Student: Which surface does this nanobody cover on its target, a rhodanese-like domain-containing protein from Runella?

Target: MKNSLFLLGFIFGLGACSSGQKAQTIDAKTFQNLIDTLPDEVVVDVRTGPELVGGVIPQAIHMDYNGPDFEKQIAKLDKNKPVLVYCATGGRSASAGELLLEKGFKKVYNLDGGLNGWRAAGYSTAIVAQ

Starting nanobody: QVQLQESGGGLVQAGDSLRLSCAASGRSFRIILMGWFRQAPGKEREFVAASDGHDYYADSVKGRFTISRNNAKNTVYLQMNSLKPEDTAVYYCVALVYDPDSSPRGRISYVYWGQGTQVTVSS

The predicted pose of the binder on its target:
Amino acid sequence: MKNSLFLLGFIFGLGACSSGQKAQTIDAKTFQNLIDTLPDEVVVDVRTGPELVGGVIPQAIHMDYNGPDFEKQIAKLDKNKPVLVYCATGGRSASAGELLLEKGFKKVYNLDGGLNGWRAAGYSTAIVAQ
Amino acid sequence: QVQLQESGGGLVQAGDSLRLSCAASGRSFRIILMGWFRQAPGKEREFVAASDGHDYYADSVKGRFTISRNNAKNTVYLQMNSLKPEDTAVYYCVALVYDPDSSPRGRISYVYWGQGTQVTVSS
Repeated sequence: MKNSLFLLGFIFGLGACSSGQKAQTIDAKTFQNLIDTLPDEVVVDVRTGPELVGGVIPQAIHMDYNGPDFEKQIAKLDKNKPVLVYCATGGRSASAGELLLEKGFKKVYNLDGGLNGWRAAGYSTAIVAQ
Repeated sequence: QVQLQESGGGLVQAGDSLRLSCAASGRSFRIILMGWFRQAPGKEREFVAASDGHDYYADSVKGRFTISRNNAKNTVYLQMNSLKPEDTAVYYCVALVYDPDSSPRGRISYVYWGQGTQVTVSS
């Protein structure tokens, strides 16, 4: 038992750890760099289907966080591979990232400001309109 | 290439129903989502309803409009009940398509739009 120091297991107020189950929130530049450099990452768009009509981050796969099958879909992913998640503004994807970590995923990154921030930072989306 | 052909538009009275149809034809792509957007004069195109196995509705049409698909015919339908003058618009079919030969890392997505069908609801 490492809290040998529990010795004092009683350290209530001072023992507060800051280690939460939050995905690491990163800016668009870092998000793009990870896409470019990681060998086996998965980029997940957690928006609704109709939202995809306006474009997606290249290489993204779609798993609607508010959809009925989200947990079944993430269960098929390899938990040892990095997962980069985004939504429109970052809220849904922060929640999705928390769930991924709870389910045992090792490396989860959330896009700060979502697709809106991505575009505002000058990064492109992939969709070919007719 | 995918081509979308809408039908079923027209002029009706408030409270009437219409059923829109949209058939996709052309080379085989993986059609993921089909749906409807609309554009009233002087307004931006807005989402109405779509289906990708789950049905999506704009709040303004929930309870009045019903989307359905026949995947064997690559056809989407929009049943529009209790029509209001505010529903007057050009209705565009949309299809979101993935290239079946693309890999997840290099996936190419296409959006196809129909020519639009006019729906006019008089009071």

Tutor: It covers a helix bearing the target's G49, P50, L52 and V53, nearby loops, and the tail from I127 to Q130. Numbering is sequential along each chain. The structures and binding changes all come from computation, not measurement. Each variant mutates the reference, meaning the best binder so far.

Student: The binder's L33, in CDR1, rests on the target's G49 and P50, while Y98 in CDR3 has no steady contact. Would L33W/Y98V hold the target more firmly?

Tutor: No, far less firmly, the model predicts. No reliable pose emerges. Tryptophan may crowd the helix, though either mutation could be responsible.

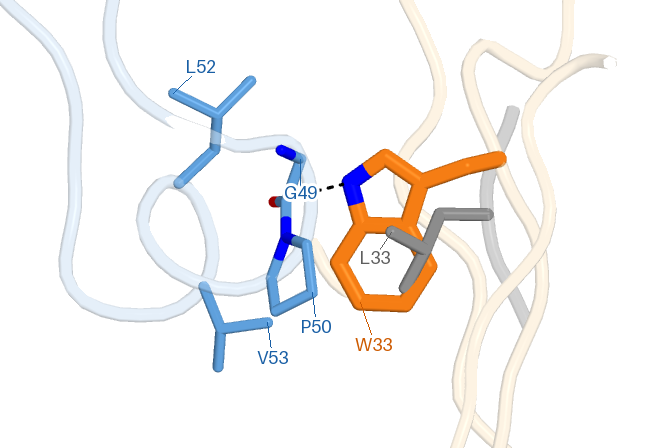
L33W near the target's G49, P50, L52 and V53, with old side chains gray, new ones orange and target residues blue throughout the close-ups. Only one of the repeated predictions is pictured each time, with dashes for its possible hydrogen bonds; only those that persist from model to model count as bonds in the text.

Student: The binder's Y112, in CDR3, touches the target's Q130. Does L33M/Y112R weaken or strengthen the grip?

Tutor: It greatly weakens the predicted grip, and placement is uncertain. Both new side chains are flexible and may fit less snugly.

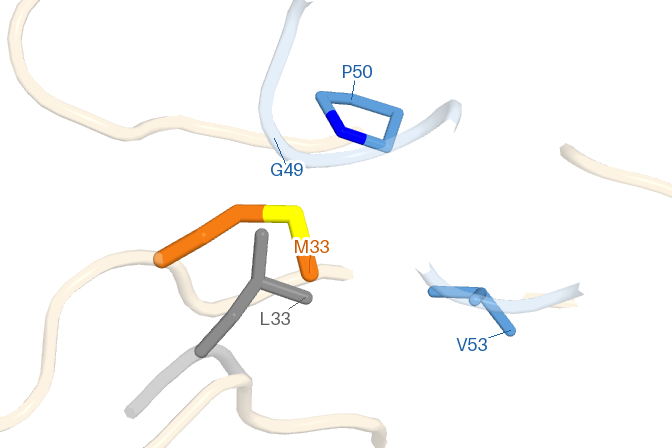
L33M near the target's G49, P50 and V53.

Student: Neither V97 nor P104 in CDR3 steadily touches the target. Where does V97E/P104A stand?

Tutor: Ahead in predicted binding, so it becomes the reference. Neither new residue makes steady contact, but the binder's G106 gains a backbone-to-backbone hydrogen bond with the target's H62. Removing proline may let the loop settle against that strand.

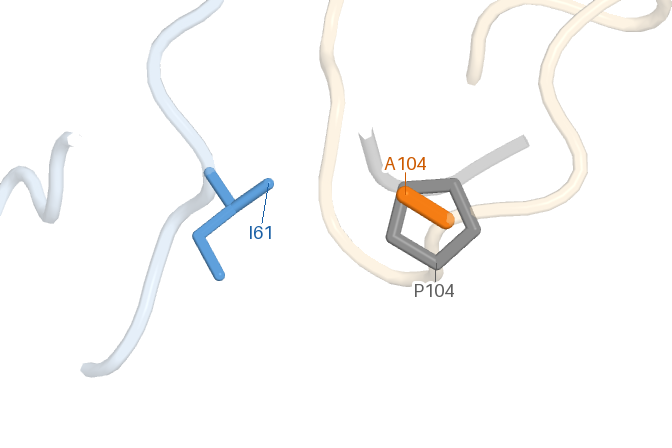
P104A near the target's I61, with the old binder laid onto the new pose.

Student: In CDR3, V94 and V111 both touch the target's V53. V111 also meets I127 and forms backbone hydrogen bonds with V128 and Q130. What is the verdict on V94F/V111T?

Tutor: Very unfavourable; computed binding drops, with no dependable pose. Added bulk or polarity may disturb the greasy pocket around V53.

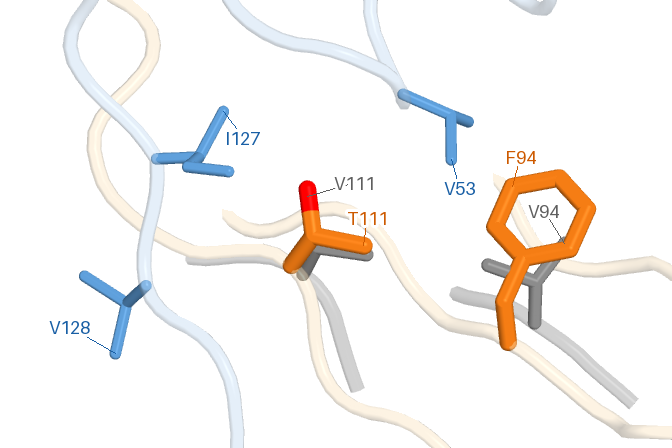
V94F/V111T near the target's V53, I127 and V128.

Student: Returning to the binder's residues on G49, P50 and Q130, would L33V/Y112F hold more firmly?

Tutor: No, it is expected to hold far less firmly, and its position is unresolved. Shorter reach or the missing hydroxyl might matter.

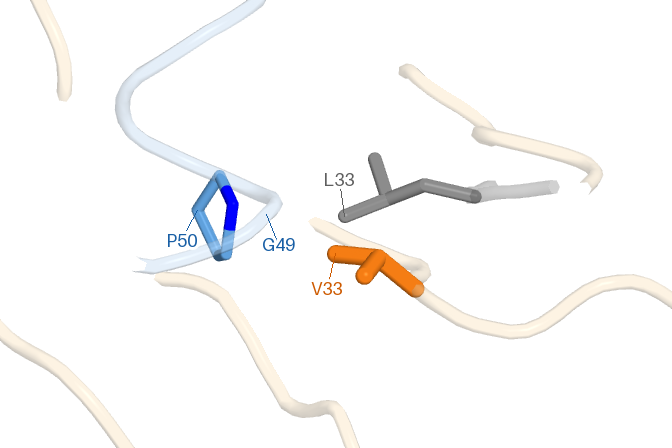
L33V near the target's G49 and P50.

Student: D52 in CDR2 grazes the target's G49, and L96 in CDR3 lies against L52. What does D52F/L96F do to the grip?

Tutor: It sharply weakens it in the model, leaving no convincing pose. Two added rings may overfill the space beside the helix.

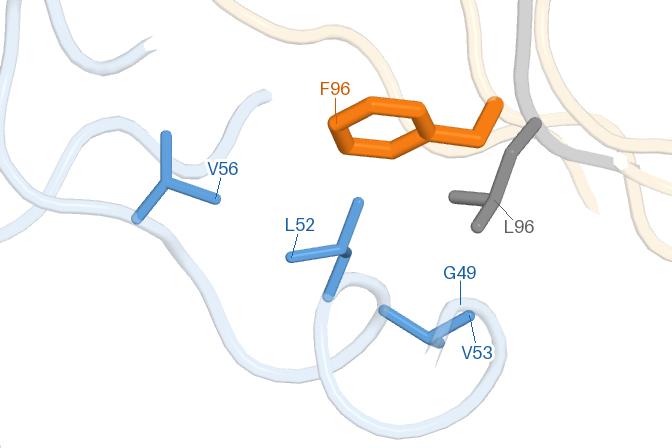
L96F near the target's G49, L52, V53 and V56.

Student: In CDR3, R105 brushes the target's I61, and G106 bonds to H62. Where does R105F/G106S stand?

Tutor: About level in predicted binding, so the reference stays. F105 nestles against the target's I61, M63, K76 and L77, and S106 keeps the backbone bond. Extra contact need not bring a gain.

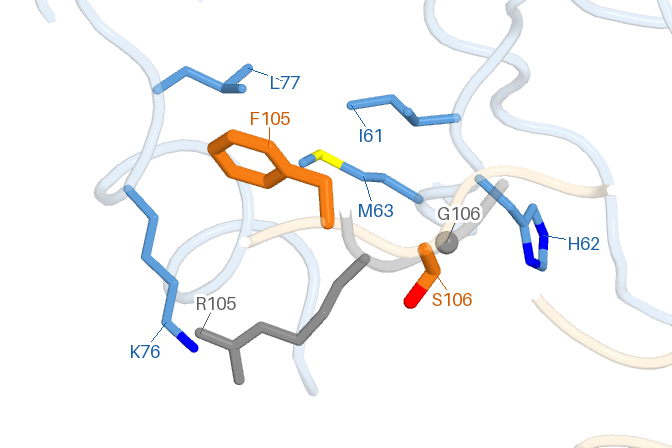
R105F/G106S near the target's I61, H62, M63, K76 and L77.

Student: H54 in CDR2 currently has no steady contact. What is the verdict on H54R/G106S?

Tutor: Favourable; predicted binding rises, and both mutations carry forward. R54 forms a salt bridge with the target's D64 and lies against G67 and P68, while S106 still bonds to H62. The charge pairing is the likeliest reason, though H54R never appears alone.

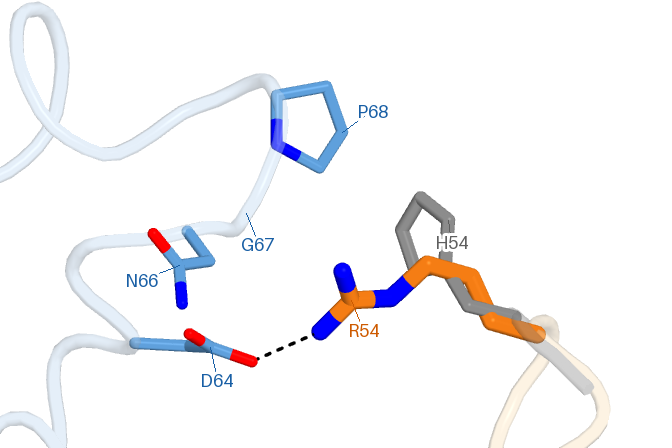
H54R near the target's D64, N66, G67 and P68.

Student: In CDR3, D101 and R105 now lack steady contacts, while I108 touches the target's L52 and I127. Would D101I/R105G/I108V hold more firmly?

Tutor: Yes, by prediction, and it becomes the reference. I101 makes no steady contact, G105 skims I61, and V108 keeps only L52. These contacts do not explain the gain.

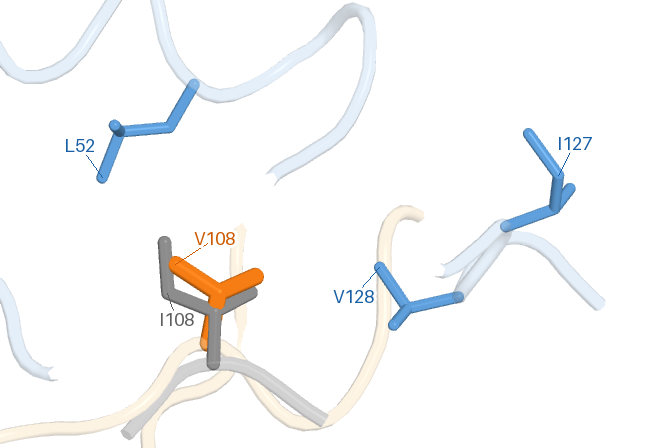
I108V near the target's L52, I127 and V128.

Student: The binder's L96 now touches L52 and V53, and its Y98 both leans on and hydrogen-bonds to the target's H62. Does L96F/Y98G weaken or strengthen the grip?

Tutor: It greatly weakens the modelled grip. F96 keeps both helix contacts, but G98 loses H62. The missing tyrosine is a plausible cause, though phenylalanine may also fit poorly.

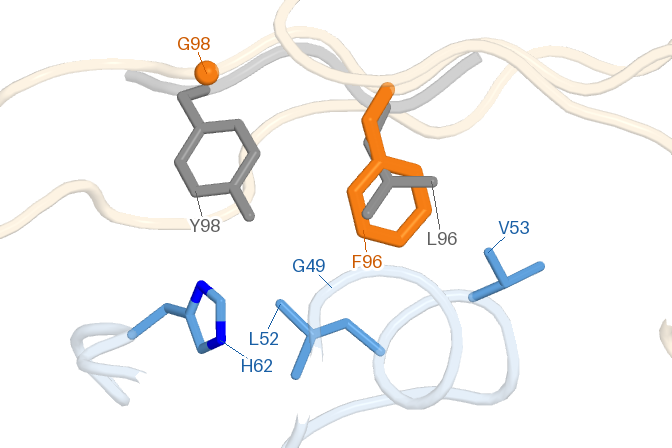
L96F/Y98G near the target's G49, L52, V53 and H62.

Student: In CDR3, S109 grazes the target's V128 and Y110 rests on it. Where does S109N/Y110W stand?

Tutor: Roughly level in computed binding, and it is not kept. W110 still rests on V128, while N109 has no steady contact. A larger ring apparently adds little here.

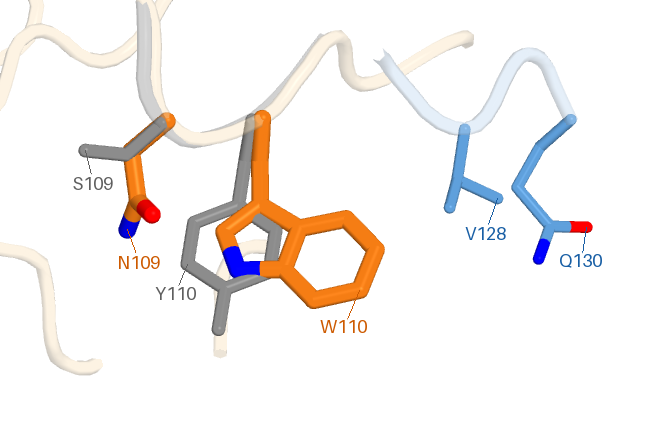
S109N/Y110W near the target's V128 and Q130.

Student: Both binder leucines, L33 and L96, sit against the target helix. What is the verdict on L33Q/L96P?

Tutor: Strongly unfavourable for predicted binding, with no trustworthy pose. Glutamine brings polarity to a nonpolar patch, and proline may distort the base of CDR3.

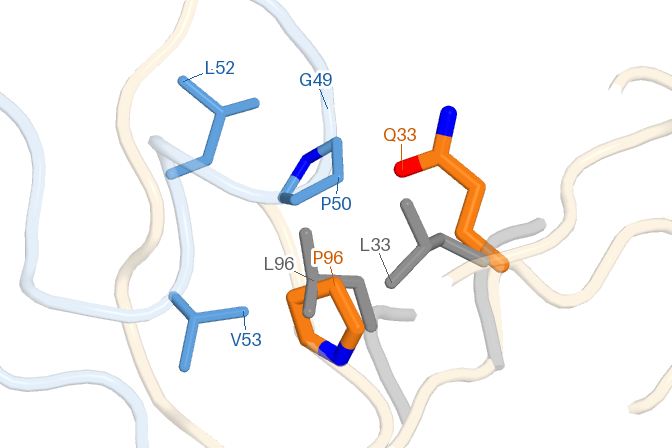
L33Q/L96P near the target's G49, P50, L52 and V53, with the variant laid onto the earlier design's pose.

Student: The binder's L33 covers G49 and P50, and its S106 bonds to H62. Would L33P/S106P hold more firmly?

Tutor: No, far less firmly in the prediction. P106 keeps the backbone bond, but P33 loses the helix, and the binder's D52 comes close to the target's D64. Lost packing and repulsion between these acids may both contribute.

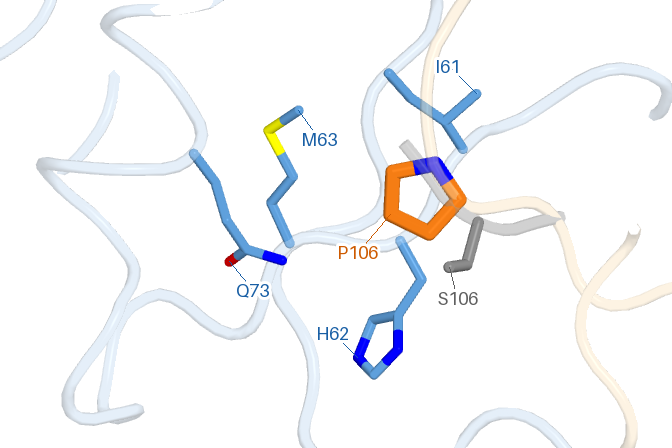
S106P near the target's I61, H62, M63 and Q73.

Student: D99 in CDR3 has no steady contact, and Y110 rests on the target's V128. Does D99L/Y110G weaken or strengthen the grip?

Tutor: It strengthens the predicted grip, giving a new reference. L99 has no steady contact and G110 only skims V128 and A129, but the binder's Y112 now settles on A129. Removing the ring may let the tail rearrange, though losing the aspartate could also help.

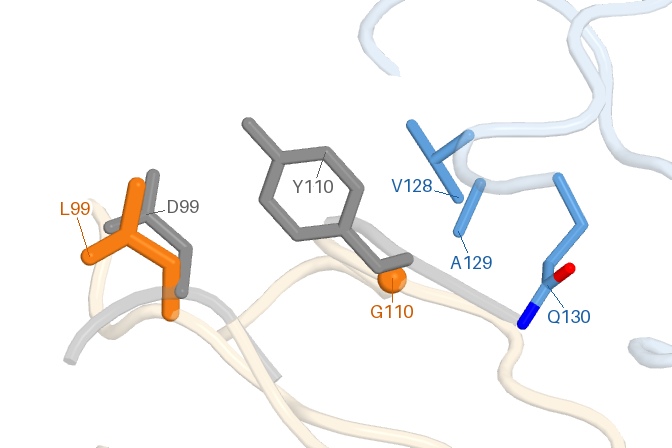
D99L/Y110G near the target's V128, A129 and Q130.

Student: Y56 in CDR2 covers the target's T48 and P50, and L96 now touches just V53. Where does Y56L/L96V stand?

Tutor: Far behind in modelled binding. L56 keeps only P50, V96 hardly reaches V53, and Y112 leaves A129. The binder's V111 gains V53 and R54 bonds to the backbone of N66, but these apparently cannot offset thinner coverage of the helix.

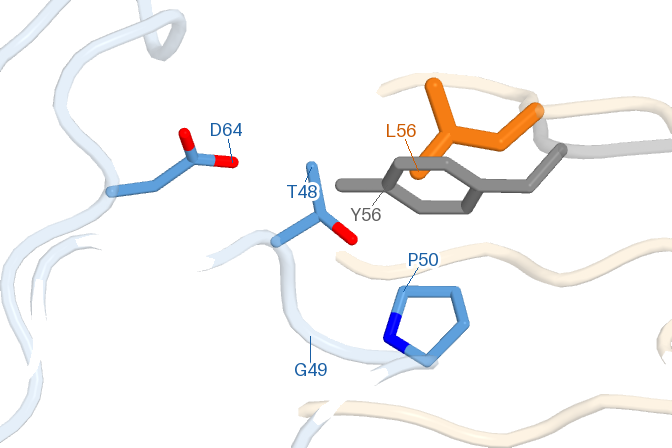
Y56L near the target's T48, G49, P50 and D64.

Student: With L33 still on G49 and P50, and S106 on H62, what is the verdict on L33Y/S106E?

Tutor: Unfavourable; expected binding goes down. Y33 keeps both contacts and adds H62, E106 retains the backbone bond, and R54 bonds to the backbone of N66. However, Y112 loses A129. The larger ring may shift the binder, but the cause is unclear.

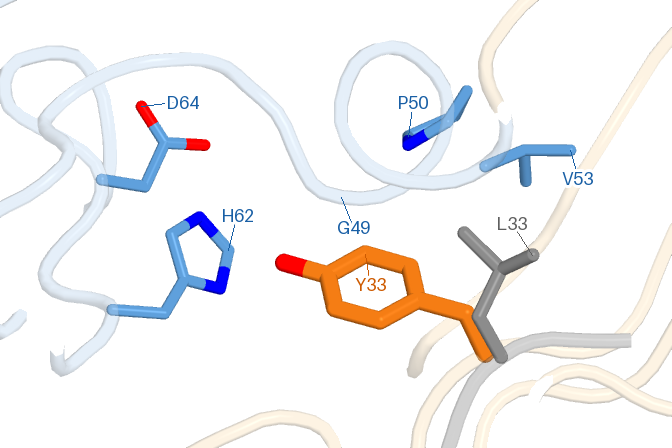
L33Y near the target's G49, P50, V53, H62 and D64.

Student: The binder's L96 touches V53, S109 grazes V128, and Y112 rests on A129. Would L96D/S109N/Y112R hold more firmly?

Tutor: No, predicted binding is far weaker, and no pose is credible. Burying aspartate against valine is probably costly, and arginine may suit the tail poorly.

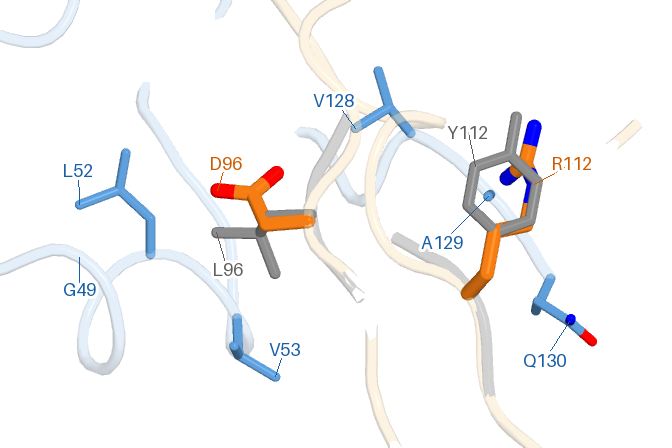
L96D/Y112R near the target's G49, L52, V53, V128, A129 and Q130, with the variant laid onto the earlier design's pose.

Student: Given the binder's L33 on G49 and P50, and Y98 on H62, does L33I/Y98N weaken or strengthen the grip?

Tutor: It greatly weakens the computed grip. I33 keeps its contacts and V111 gains V53, but N98 loses H62, the binder's R107 leaves Q59, and Y112 leaves A129. Losing tyrosine may unsettle CDR3, though isoleucine's different shape could contribute.

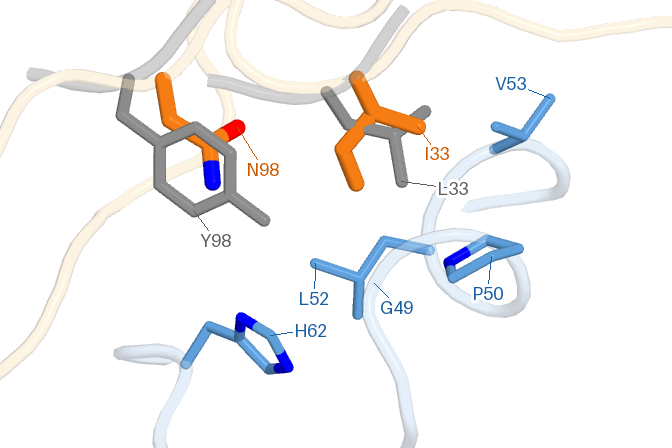
L33I/Y98N near the target's G49, P50, L52, V53 and H62.

Student: Which design is best overall?

Tutor: The one carrying H54R/V97E/D99L/D101I/P104A/R105G/G106S/I108V/Y110G. Its predicted binding is far better than the start's, and its interface is modelled with confidence.

Final nanobody: QVQLQESGGGLVQAGDSLRLSCAASGRSFRIILMGWFRQAPGKEREFVAASDGRDYYADSVKGRFTISRNNAKNTVYLQMNSLKPEDTAVYYCVALEYLPISSAGSRVSGVYWGQGTQVTVSS

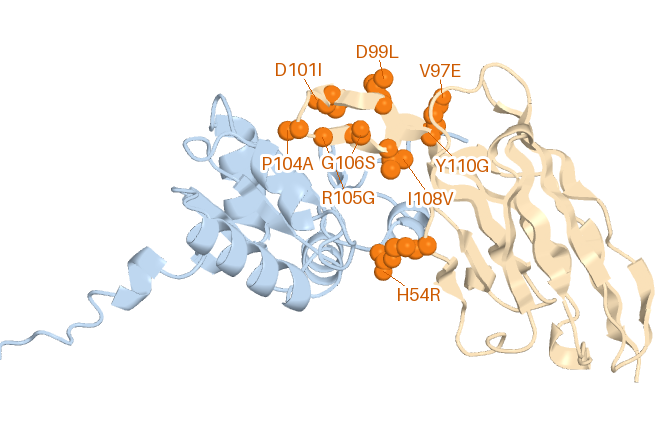
The final complex, with the target pale blue, the binder pale orange and side chains that differ from the start as orange spheres.

Student: What does this target want from a binder?

Tutor: The predictions favor close nonpolar packing around its helix. The binder's L33, F47 and Y56 cover P50; F37, V94, L96 and W113 surround V53; and V108 meets L52. Beside that patch, they favor arginine at binder position 54 for the target's D64, and tyrosine at 98 plus a backbone bond from 106 for H62. The binder's A104 rests on K76 and L77, R107 on Q59, and Y112 on A129, while position 110 needs no ring.

They disfavor adding bulk, shortening side chains or introducing polarity against the helix. Every variant replacing L33, L96, Y98 or Y112 fares worse, but mutations always come in groups, so each position's role remains an inference.